Researcher: Which surface of the translational regulator CsrA does this nanobody cover?

Target: MLIITRRPGEKLMIGDDVVIEVIEVSGSSVRIGIAAPKSVPVYREEIYSAVKAENTAAATADPGQLPEELPAQSPQKSSPPGS

Starting nanobody: QVQLVESGGGPVEAGGSLRLSCAASGRTFDIYYMAWFRQAPGKEREFLSVLNWKTGRTSIADSVKGRFTMSRDPAKITVYLQMNGLKPEDTAVYYCAAIWYDYYDYYGTRLAEADWGQGTQVTVSS

Computed backbone of the complex, before any changes:
């Protein structure tokens, strides 16, 4: 495991296309900014196993063309997926 | 933004059966997946099953395959976990999750997010 120290406003690069930024450290929480291409989805760890299991089942059931389950491409901040 | 209410937990004898329910309300049209997890005291949260809301397809974790099944009632926006052949090691708080994607920023970054229910206790006595 790599362990590094960053202060608010500082960033780290993962490869060429993923940026992690520490936005704010506040008590027991840290705000993290993540910029990543659409091909590199981000998951909350506690739900990752469910999404992975469904992605595997979807690929097995219809491997030729998987439906787009992703949200419509509205350029809105924080809009929930769907509609 | 999705409110989830689990029900159907309680005490049950080993070998018995129990059916959990999870009713969803609020912005339910954004739901991609519904899932069941559980957490026993002192253990990490364990994935049990997931349902694709659009297709109805389900996947069950290997640890409970053959004993647990997941289903839904789309008219009530409710999912169920049927638990058969219950064992003392199934004792845990069972959680429902609604999984959806949040995307924002000018990079097109997307995050899979969850709303969680409060949990329902299942206690299996020997």
């Amino acid at each position: 495991m790599l362990i590094i120290t960053r202060r608010p406003g500082e960033k780290l690069m993962i490869g060429d296309d993923v940026v992690i930024e520490v936005i704010e450290v506040s008590g027991s929480s840290v705000r993290i900014g993540i910029a990543a291409p659409k091909s590199v989805p981000v998951y909350r760890e506690e739900i990752y196993s469910a999404v992975k299991a469904e992605n595997t089942a979807a690929a097995t059931a219809d491997p030729g063309q998987l439906p787009e389950e992703l949200p419509a491409q509205s350029p809105q901040k924080s809009s929930p997926p769907g509609s | 933004q999705v409110q989830l209410v689990e029900s159907g937990g309680g005490p049950v004898e080993a070998g018995g059966s129990l059916r959990l329910s999870c009713a969803a309300s609020g912005r339910t049209f954004d739901i991609y997946y519904m899932a069941w997890f559980r957490q026993a005291p002192g253990k990490e949260r364990e994935f049990l099953s997931v349902l694709n809301w659009k297709t109805g397809r389900t996947s069950i974790a290997d640890s409970v395959k053959g004993r647990f099944t997941m289903s839904r009632d789309p008219a009530k926006i409710t999912v169920y976990l049927q638990m058969n052949g219950l064992k003392p090691e199934d004792t845990a708080v069972y959680y429902c999750a609604a999984i959806w994607y949040d995307y924002y920023d000018y990079y097109g970054t997307r995050l899979a997010e969850a709303d969680w229910g409060q949990g329902t206790q299942v206690t299996v006595s020997s």

Modeller: Mainly a strand and loop running from the target's Ile34 to Arg44, and the helix that follows, out to Ala58. The structures are modelled, so every effect on binding is a prediction, not a measurement. Mutations are the binder's, numbered sequentially along its chain.

Researcher: What do Asn52Glu in CDR2, with Tyr107Asp and Glu113Asp in CDR3, do?

Modeller: The starting design has no reliable pose, so its contacts are unknown. Computed binding goes down. The variant doesn't settle either, leaving the cause unclear.

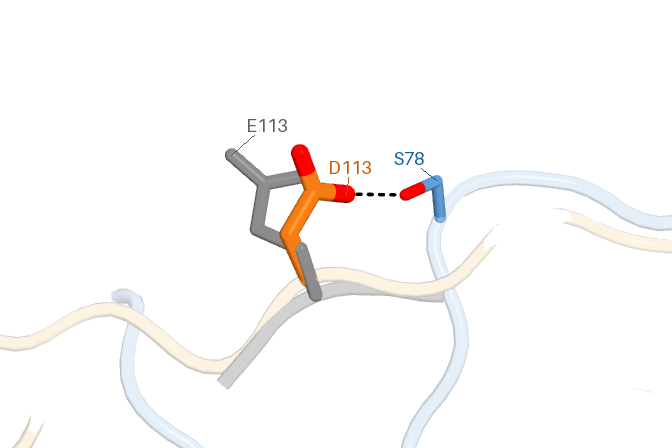
Glu113Asp near the target's Ser78, with the old binder laid onto the new pose (old side chain gray, new orange, target blue). The close-ups each come from a single predicted structure, whose polar contacts are dashed; some don't hold up in repeat predictions, and the text doesn't count them.

Researcher: And Glu113Asp alone?

Modeller: This is more likely to bind, by the model, and becomes the parent sequence. Asp113 packs against the target's Arg44 and forms a salt bridge with it. The shorter side chain probably positions the charge better, a benefit apparently outweighed before by one or both companion mutations.

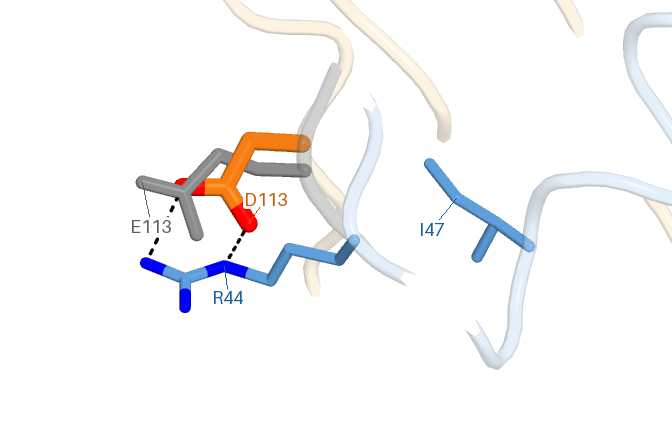
Glu113Asp with the target's Arg44 and Ile47.

Researcher: What about Asp30Ser in CDR1 with Arg110Lys in CDR3?

Modeller: Asp30 grazes the target's Gln73. Arg110 lies against the target's Lys38 and Pro41 and makes a backbone hydrogen bond with Val42. Computed binding goes up, and both carry forward. Ser30 has no steady contact, while Lys110 keeps Pro41 and Val42 but leaves Lys38. That may ease repulsion, though neither mutation is isolated.

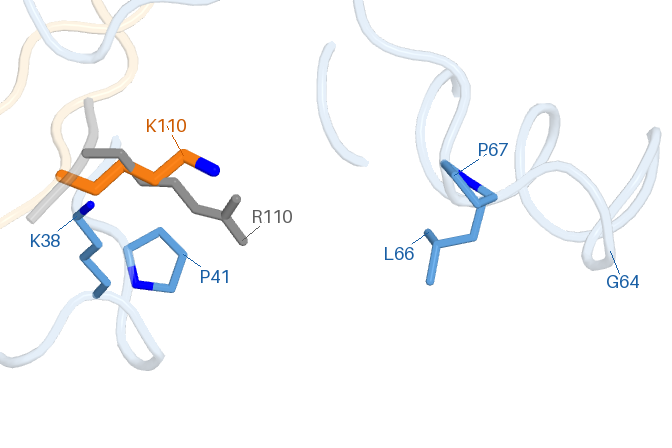
Arg110Lys with the target's Lys38 and Pro41.

Researcher: How do Tyr33Phe, Trp100Asp and Ala112Ser fare?

Modeller: Tyr33, in CDR1, packs on the target's Val51 and Glu54. In CDR3, Trp100 has no steady partner, while Ala112 touches the target's Tyr43 and bonds backbone to backbone with Val42 and Arg44. The variant is expected to be a much weaker binder, with no dependable pose. Losing Trp100's bulk might unsettle the loop, but any of the three could be responsible.

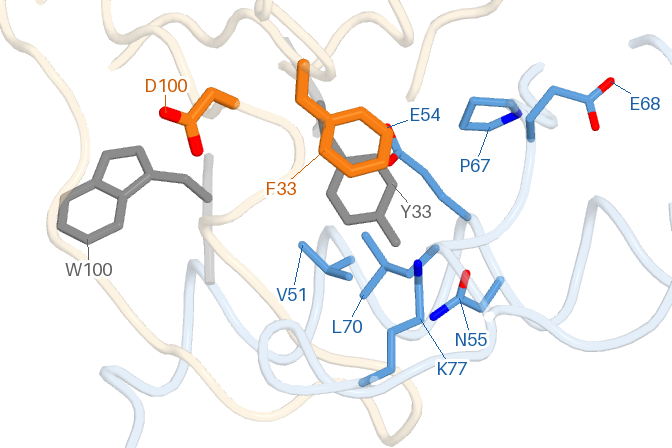
Tyr33Phe and Trp100Asp with the target's Val51, Glu54 and Lys77.

Researcher: What about Tyr103Asp and Lys110Arg, both in CDR3?

Modeller: Tyr103 rests on the target's Lys38 and Pro75, and Lys110 on Pro41. Computed binding is about level, so the parent sequence stays. Asp103 meets the target's Lys77. Arg110 keeps the Val42 bond, touches Leu70 and bonds to the backbone of Glu68 and Glu69. The binder's Leu111 loses the target's Tyr43, so gains and losses may cancel.

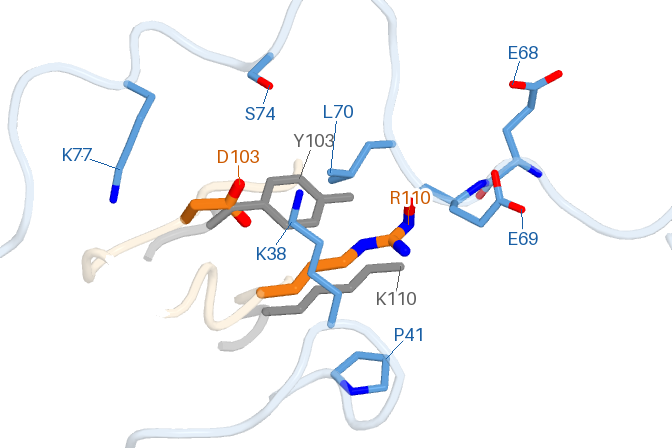
Lys110Arg and Tyr103Asp with the target's Glu68, Glu69, Leu70 and Lys77.

Researcher: And Asn52Gly with Tyr103Met?

Modeller: Asn52 packs against and hydrogen-bonds to the target's Glu54, while Tyr103 lies on Lys38 and Pro75. The pair is less likely to bind, by the model, and the pose becomes uncertain. Glycine cannot make a side-chain hydrogen bond, a plausible cost, though methionine may contribute.

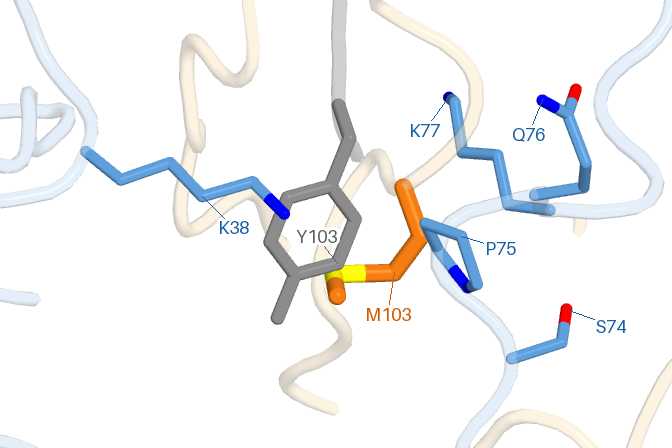
Tyr103Met, laid onto the earlier pose, with the target's Lys38 and Pro75.

Researcher: What happens with Trp100Leu and Lys110Arg?

Modeller: Trp100 has no lasting target contact, and Lys110 meets the target's Pro41 and Val42. Computed binding goes down sharply, and no clear pose remains. Earlier designs held a pose with Arg110, so I suspect Leu100. An aromatic ring there may support CDR3.

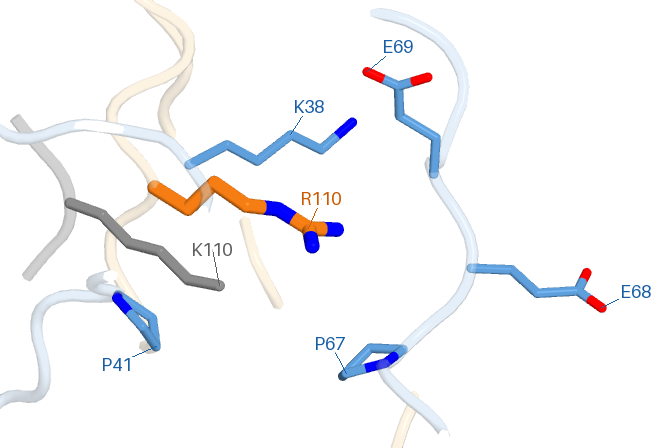
Lys110Arg with the target's Lys38 and Pro41.

Researcher: What about Tyr107Phe with Ala114Trp?

Modeller: In CDR3, Tyr107 brushes the target's Ala36, Pro37 and Lys38, and Ala114 sits against Ile47. A far weaker binder is expected, without a reliable pose. Tryptophan may not fit where alanine meets the helix, although the lost hydroxyl at 107 could also matter.

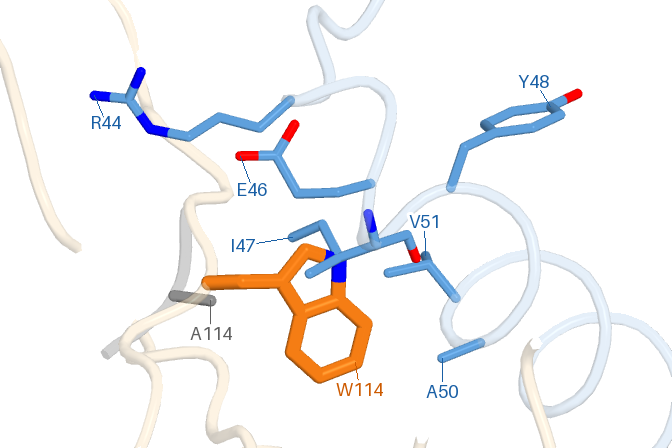
Ala114Trp, laid onto the earlier pose, with the target's Arg44, Glu46 and Ile47.

Researcher: How about Tyr32Asp, Arg57Ile, Ser59Ala and Gly108Gln together?

Modeller: Tyr32, in CDR1, touches the target's Gln73. In CDR2, Arg57 forms a salt bridge with the target's Glu54 and packs on Ala57 and Ala58, while Ser59 skims that helix. Gly108, in CDR3, grazes the target's Ala36 and Lys38.

Computed binding goes up, and all four join the parent sequence. In a shifted pose, Asp32 forms a salt bridge with the target's Lys77, and Gln108 packs on Lys38. Ile57 gives up the salt bridge but still covers both alanines, and the binder's Ala59 and Val50 meet the target's Ala53. Nonpolar side chains plausibly suit this alanine-rich face, but the credit is shared.

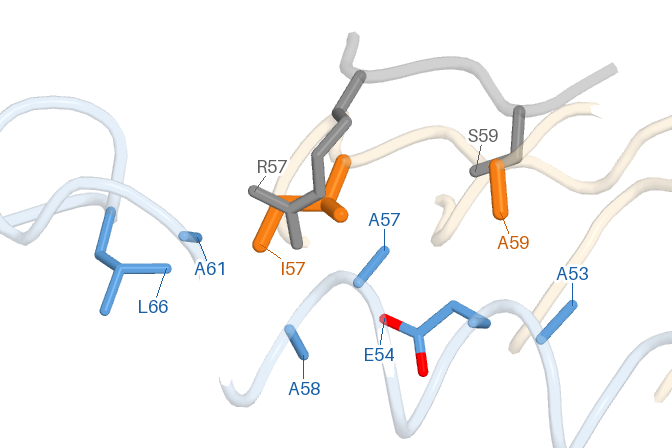
Arg57Ile and Ser59Ala with the target's Ala53, Glu54, Ala57 and Ala58.

Researcher: And Thr55Ala, Tyr101His, Asp102Pro and Gln108Thr?

Modeller: Thr55, in CDR2, rests on the target's Pro67. In CDR3, Tyr101 brushes the target's Val51 and Lys77, Asp102 brushes Ser79, and Gln108 packs on Lys38. This set is far less likely to bind, by the model, and has no settled pose. Proline could distort the loop, but the four effects can't be separated.

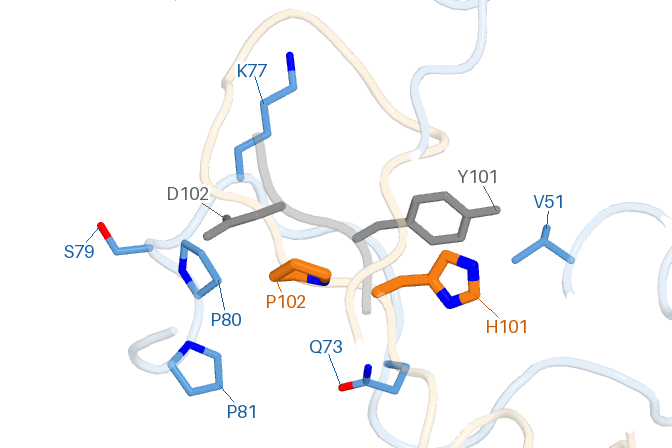
Tyr101His and Asp102Pro with the target's Val51, Lys77 and Ser79.

Researcher: What does Phe29Asp do alongside Lys110Arg?

Modeller: Phe29, in CDR1, just reaches the target's Gly82, and Lys110 holds Pro41 and Val42. Computed binding goes down. The pose moves, Asp29 finds no steady partner, and Arg110 keeps lysine's contacts. That explains little, though phenylalanine may help CDR1 fold.

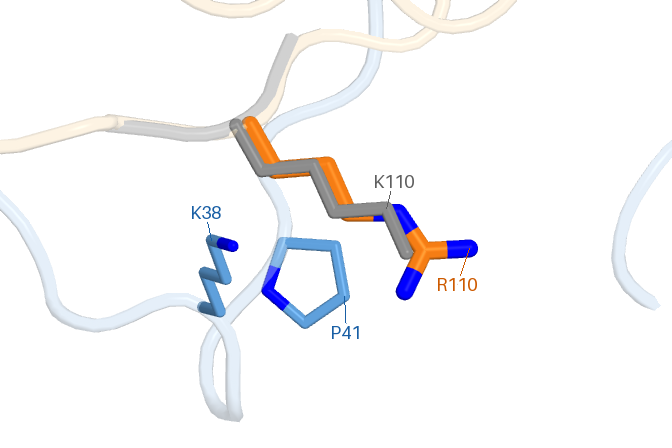
Lys110Arg with the target's Lys38 and Pro41.

Researcher: What about Thr58Ile with Trp100Tyr?

Modeller: Thr58, in CDR2, grazes the target's Ala57, and Trp100 still has no steady contact. The result is expected to be a stronger binder and becomes the parent sequence. The pose shifts and the binder's Val50 leaves the target's Ala53, but neither new residue gains a partner. Contacts don't explain the improvement, though tyrosine does keep position 100 aromatic.

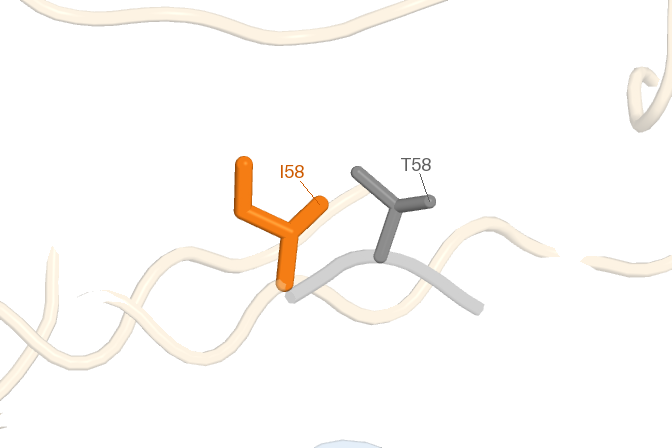
Thr58Ile, with no target residue close enough to draw.

Researcher: And Gly56Asp in CDR2, with Asp102Ser and Tyr107Arg?

Modeller: Only Tyr107 has a steady contact, on the target's Ala35. The trio is more likely to bind, by the model, and carries forward. Arg107 also packs on Ala35, and the other two remain without partners. Arginine might suit the target's nearby Asp17, but no salt bridge is evident and its effect isn't isolated.

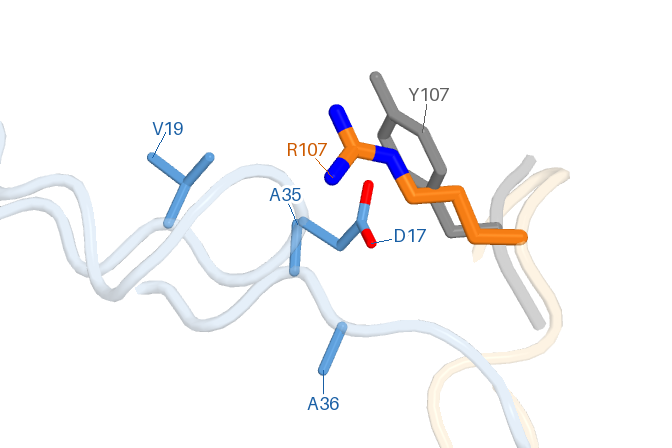
Tyr107Arg with the target's Asp17, Val19 and Ala35.

Researcher: What follows from Arg107Tyr with Thr109Ala?

Modeller: Arg107 lies on the target's Ala35, and Thr109, also in CDR3, hydrogen-bonds to the backbone of Ala36. Computed binding goes down steeply. The pose shifts, and both replacements only skim the target around Ile34 and Ala36. Losing threonine's hydroxyl and arginine's packing probably loosens this edge.

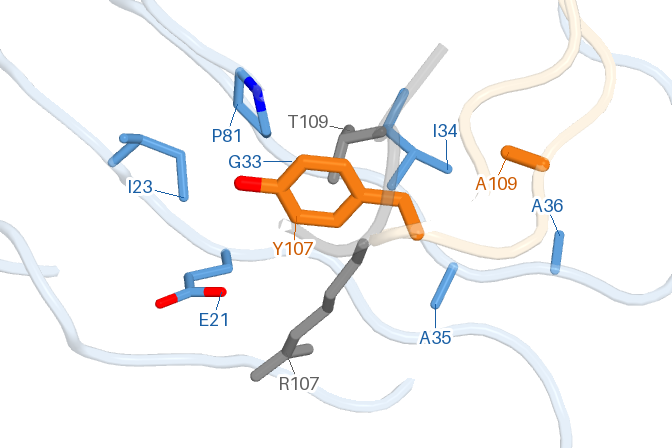
Arg107Tyr and Thr109Ala with the target's Ile34, Ala35 and Ala36.

Researcher: How do Tyr101Val, Arg107His and Leu111Gly fare in CDR3?

Modeller: Tyr101 brushes the target's Val51, Arg107 rests on Ala35, and Leu111 packs on Val42 and Tyr43. A much weaker binder is expected. His107 keeps Ala35, but Val101 has no steady contact and Gly111 hardly reaches leucine's partners. As the pose moves, the binder's Ala112 loses both backbone bonds and its Phe37 leaves the target's Ile47. A new hydrogen bond from the binder's Tyr33 to the target's Glu54 doesn't compensate. Flexible glycine may undo the backbone pairing.

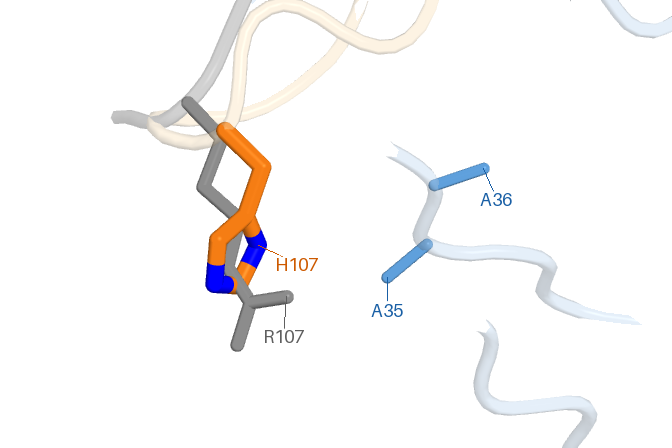
Arg107His with the target's Ala35 and Ala36, the old binder laid onto the new pose.

Researcher: And Arg107Tyr with Lys110Arg?

Modeller: The parent's residues pack on the target's Ala35 and Pro41 respectively. This pair is much less likely to bind, by the model. In a shifted pose both contacts go, though the Val42 bond survives, and the binder's Tyr103 leaves the target's Lys38. Each large drop from this parent replaces Arg107, suggesting it matters, although it never changes alone.

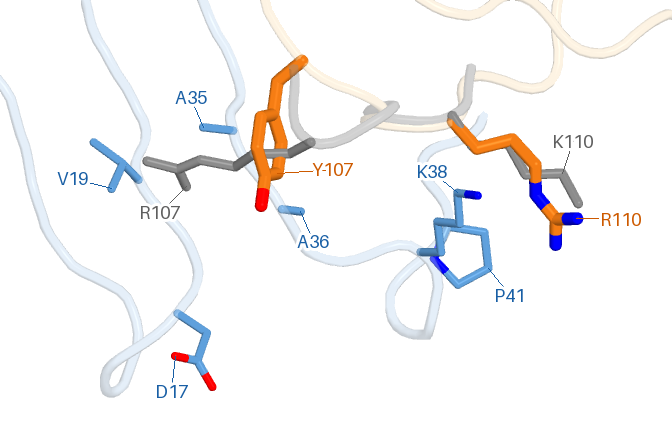
Lys110Arg and Arg107Tyr with the target's Ala35, Ala36, Lys38 and Pro41.

Researcher: Which design comes out best overall?

Modeller: The one from the round that adds Gly56Asp, Asp102Ser and Tyr107Arg. It is expected to be a far stronger binder than the start, though its interface is only moderately certain.

Final nanobody: QVQLVESGGGPVEAGGSLRLSCAASGRTFSIDYMAWFRQAPGKEREFLSVLNWKTDIIAIADSVKGRFTMSRDPAKITVYLQMNGLKPEDTAVYYCAAIYYSYYDYRQTKLADADWGQGTQVTVSS

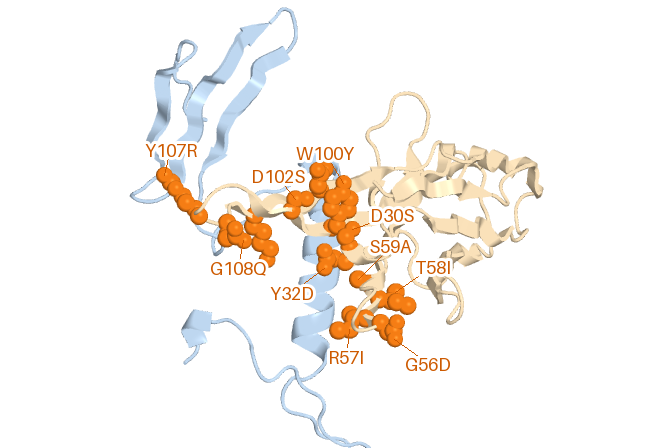
The final complex, target pale blue and binder pale orange, with side chains that differ from the start as orange spheres.

Researcher: So what does this target want from a binder?

Modeller: The predictions favor a CDR3 that pairs with the target's backbone: Thr109's hydroxyl with Ala36, Lys110's backbone with Val42, and Ala112's with Val42 and Arg44. Around that, they favor a short acid at 113 for the target's Arg44, leucine at 111 against Tyr43, and probably arginine at 107 over Ala35. The binder's Tyr103 and Gln108 cover the target's Lys38.

The target's helix appears to want mostly nonpolar cover. The binder's Phe37, Ile99, Ala114 and Trp116 surround its Ile47, while the binder's Phe47, Ile57 and Ala59 lie along its alanines. Binder Asn52 supplies a hydrogen bond to the target's Glu54.

On evidence from combined mutations, the predictions argue against a nonaromatic residue at binder position 100, bulk at 114, proline at 102, glycine at 52 or 111, and losing the hydroxyl at 109.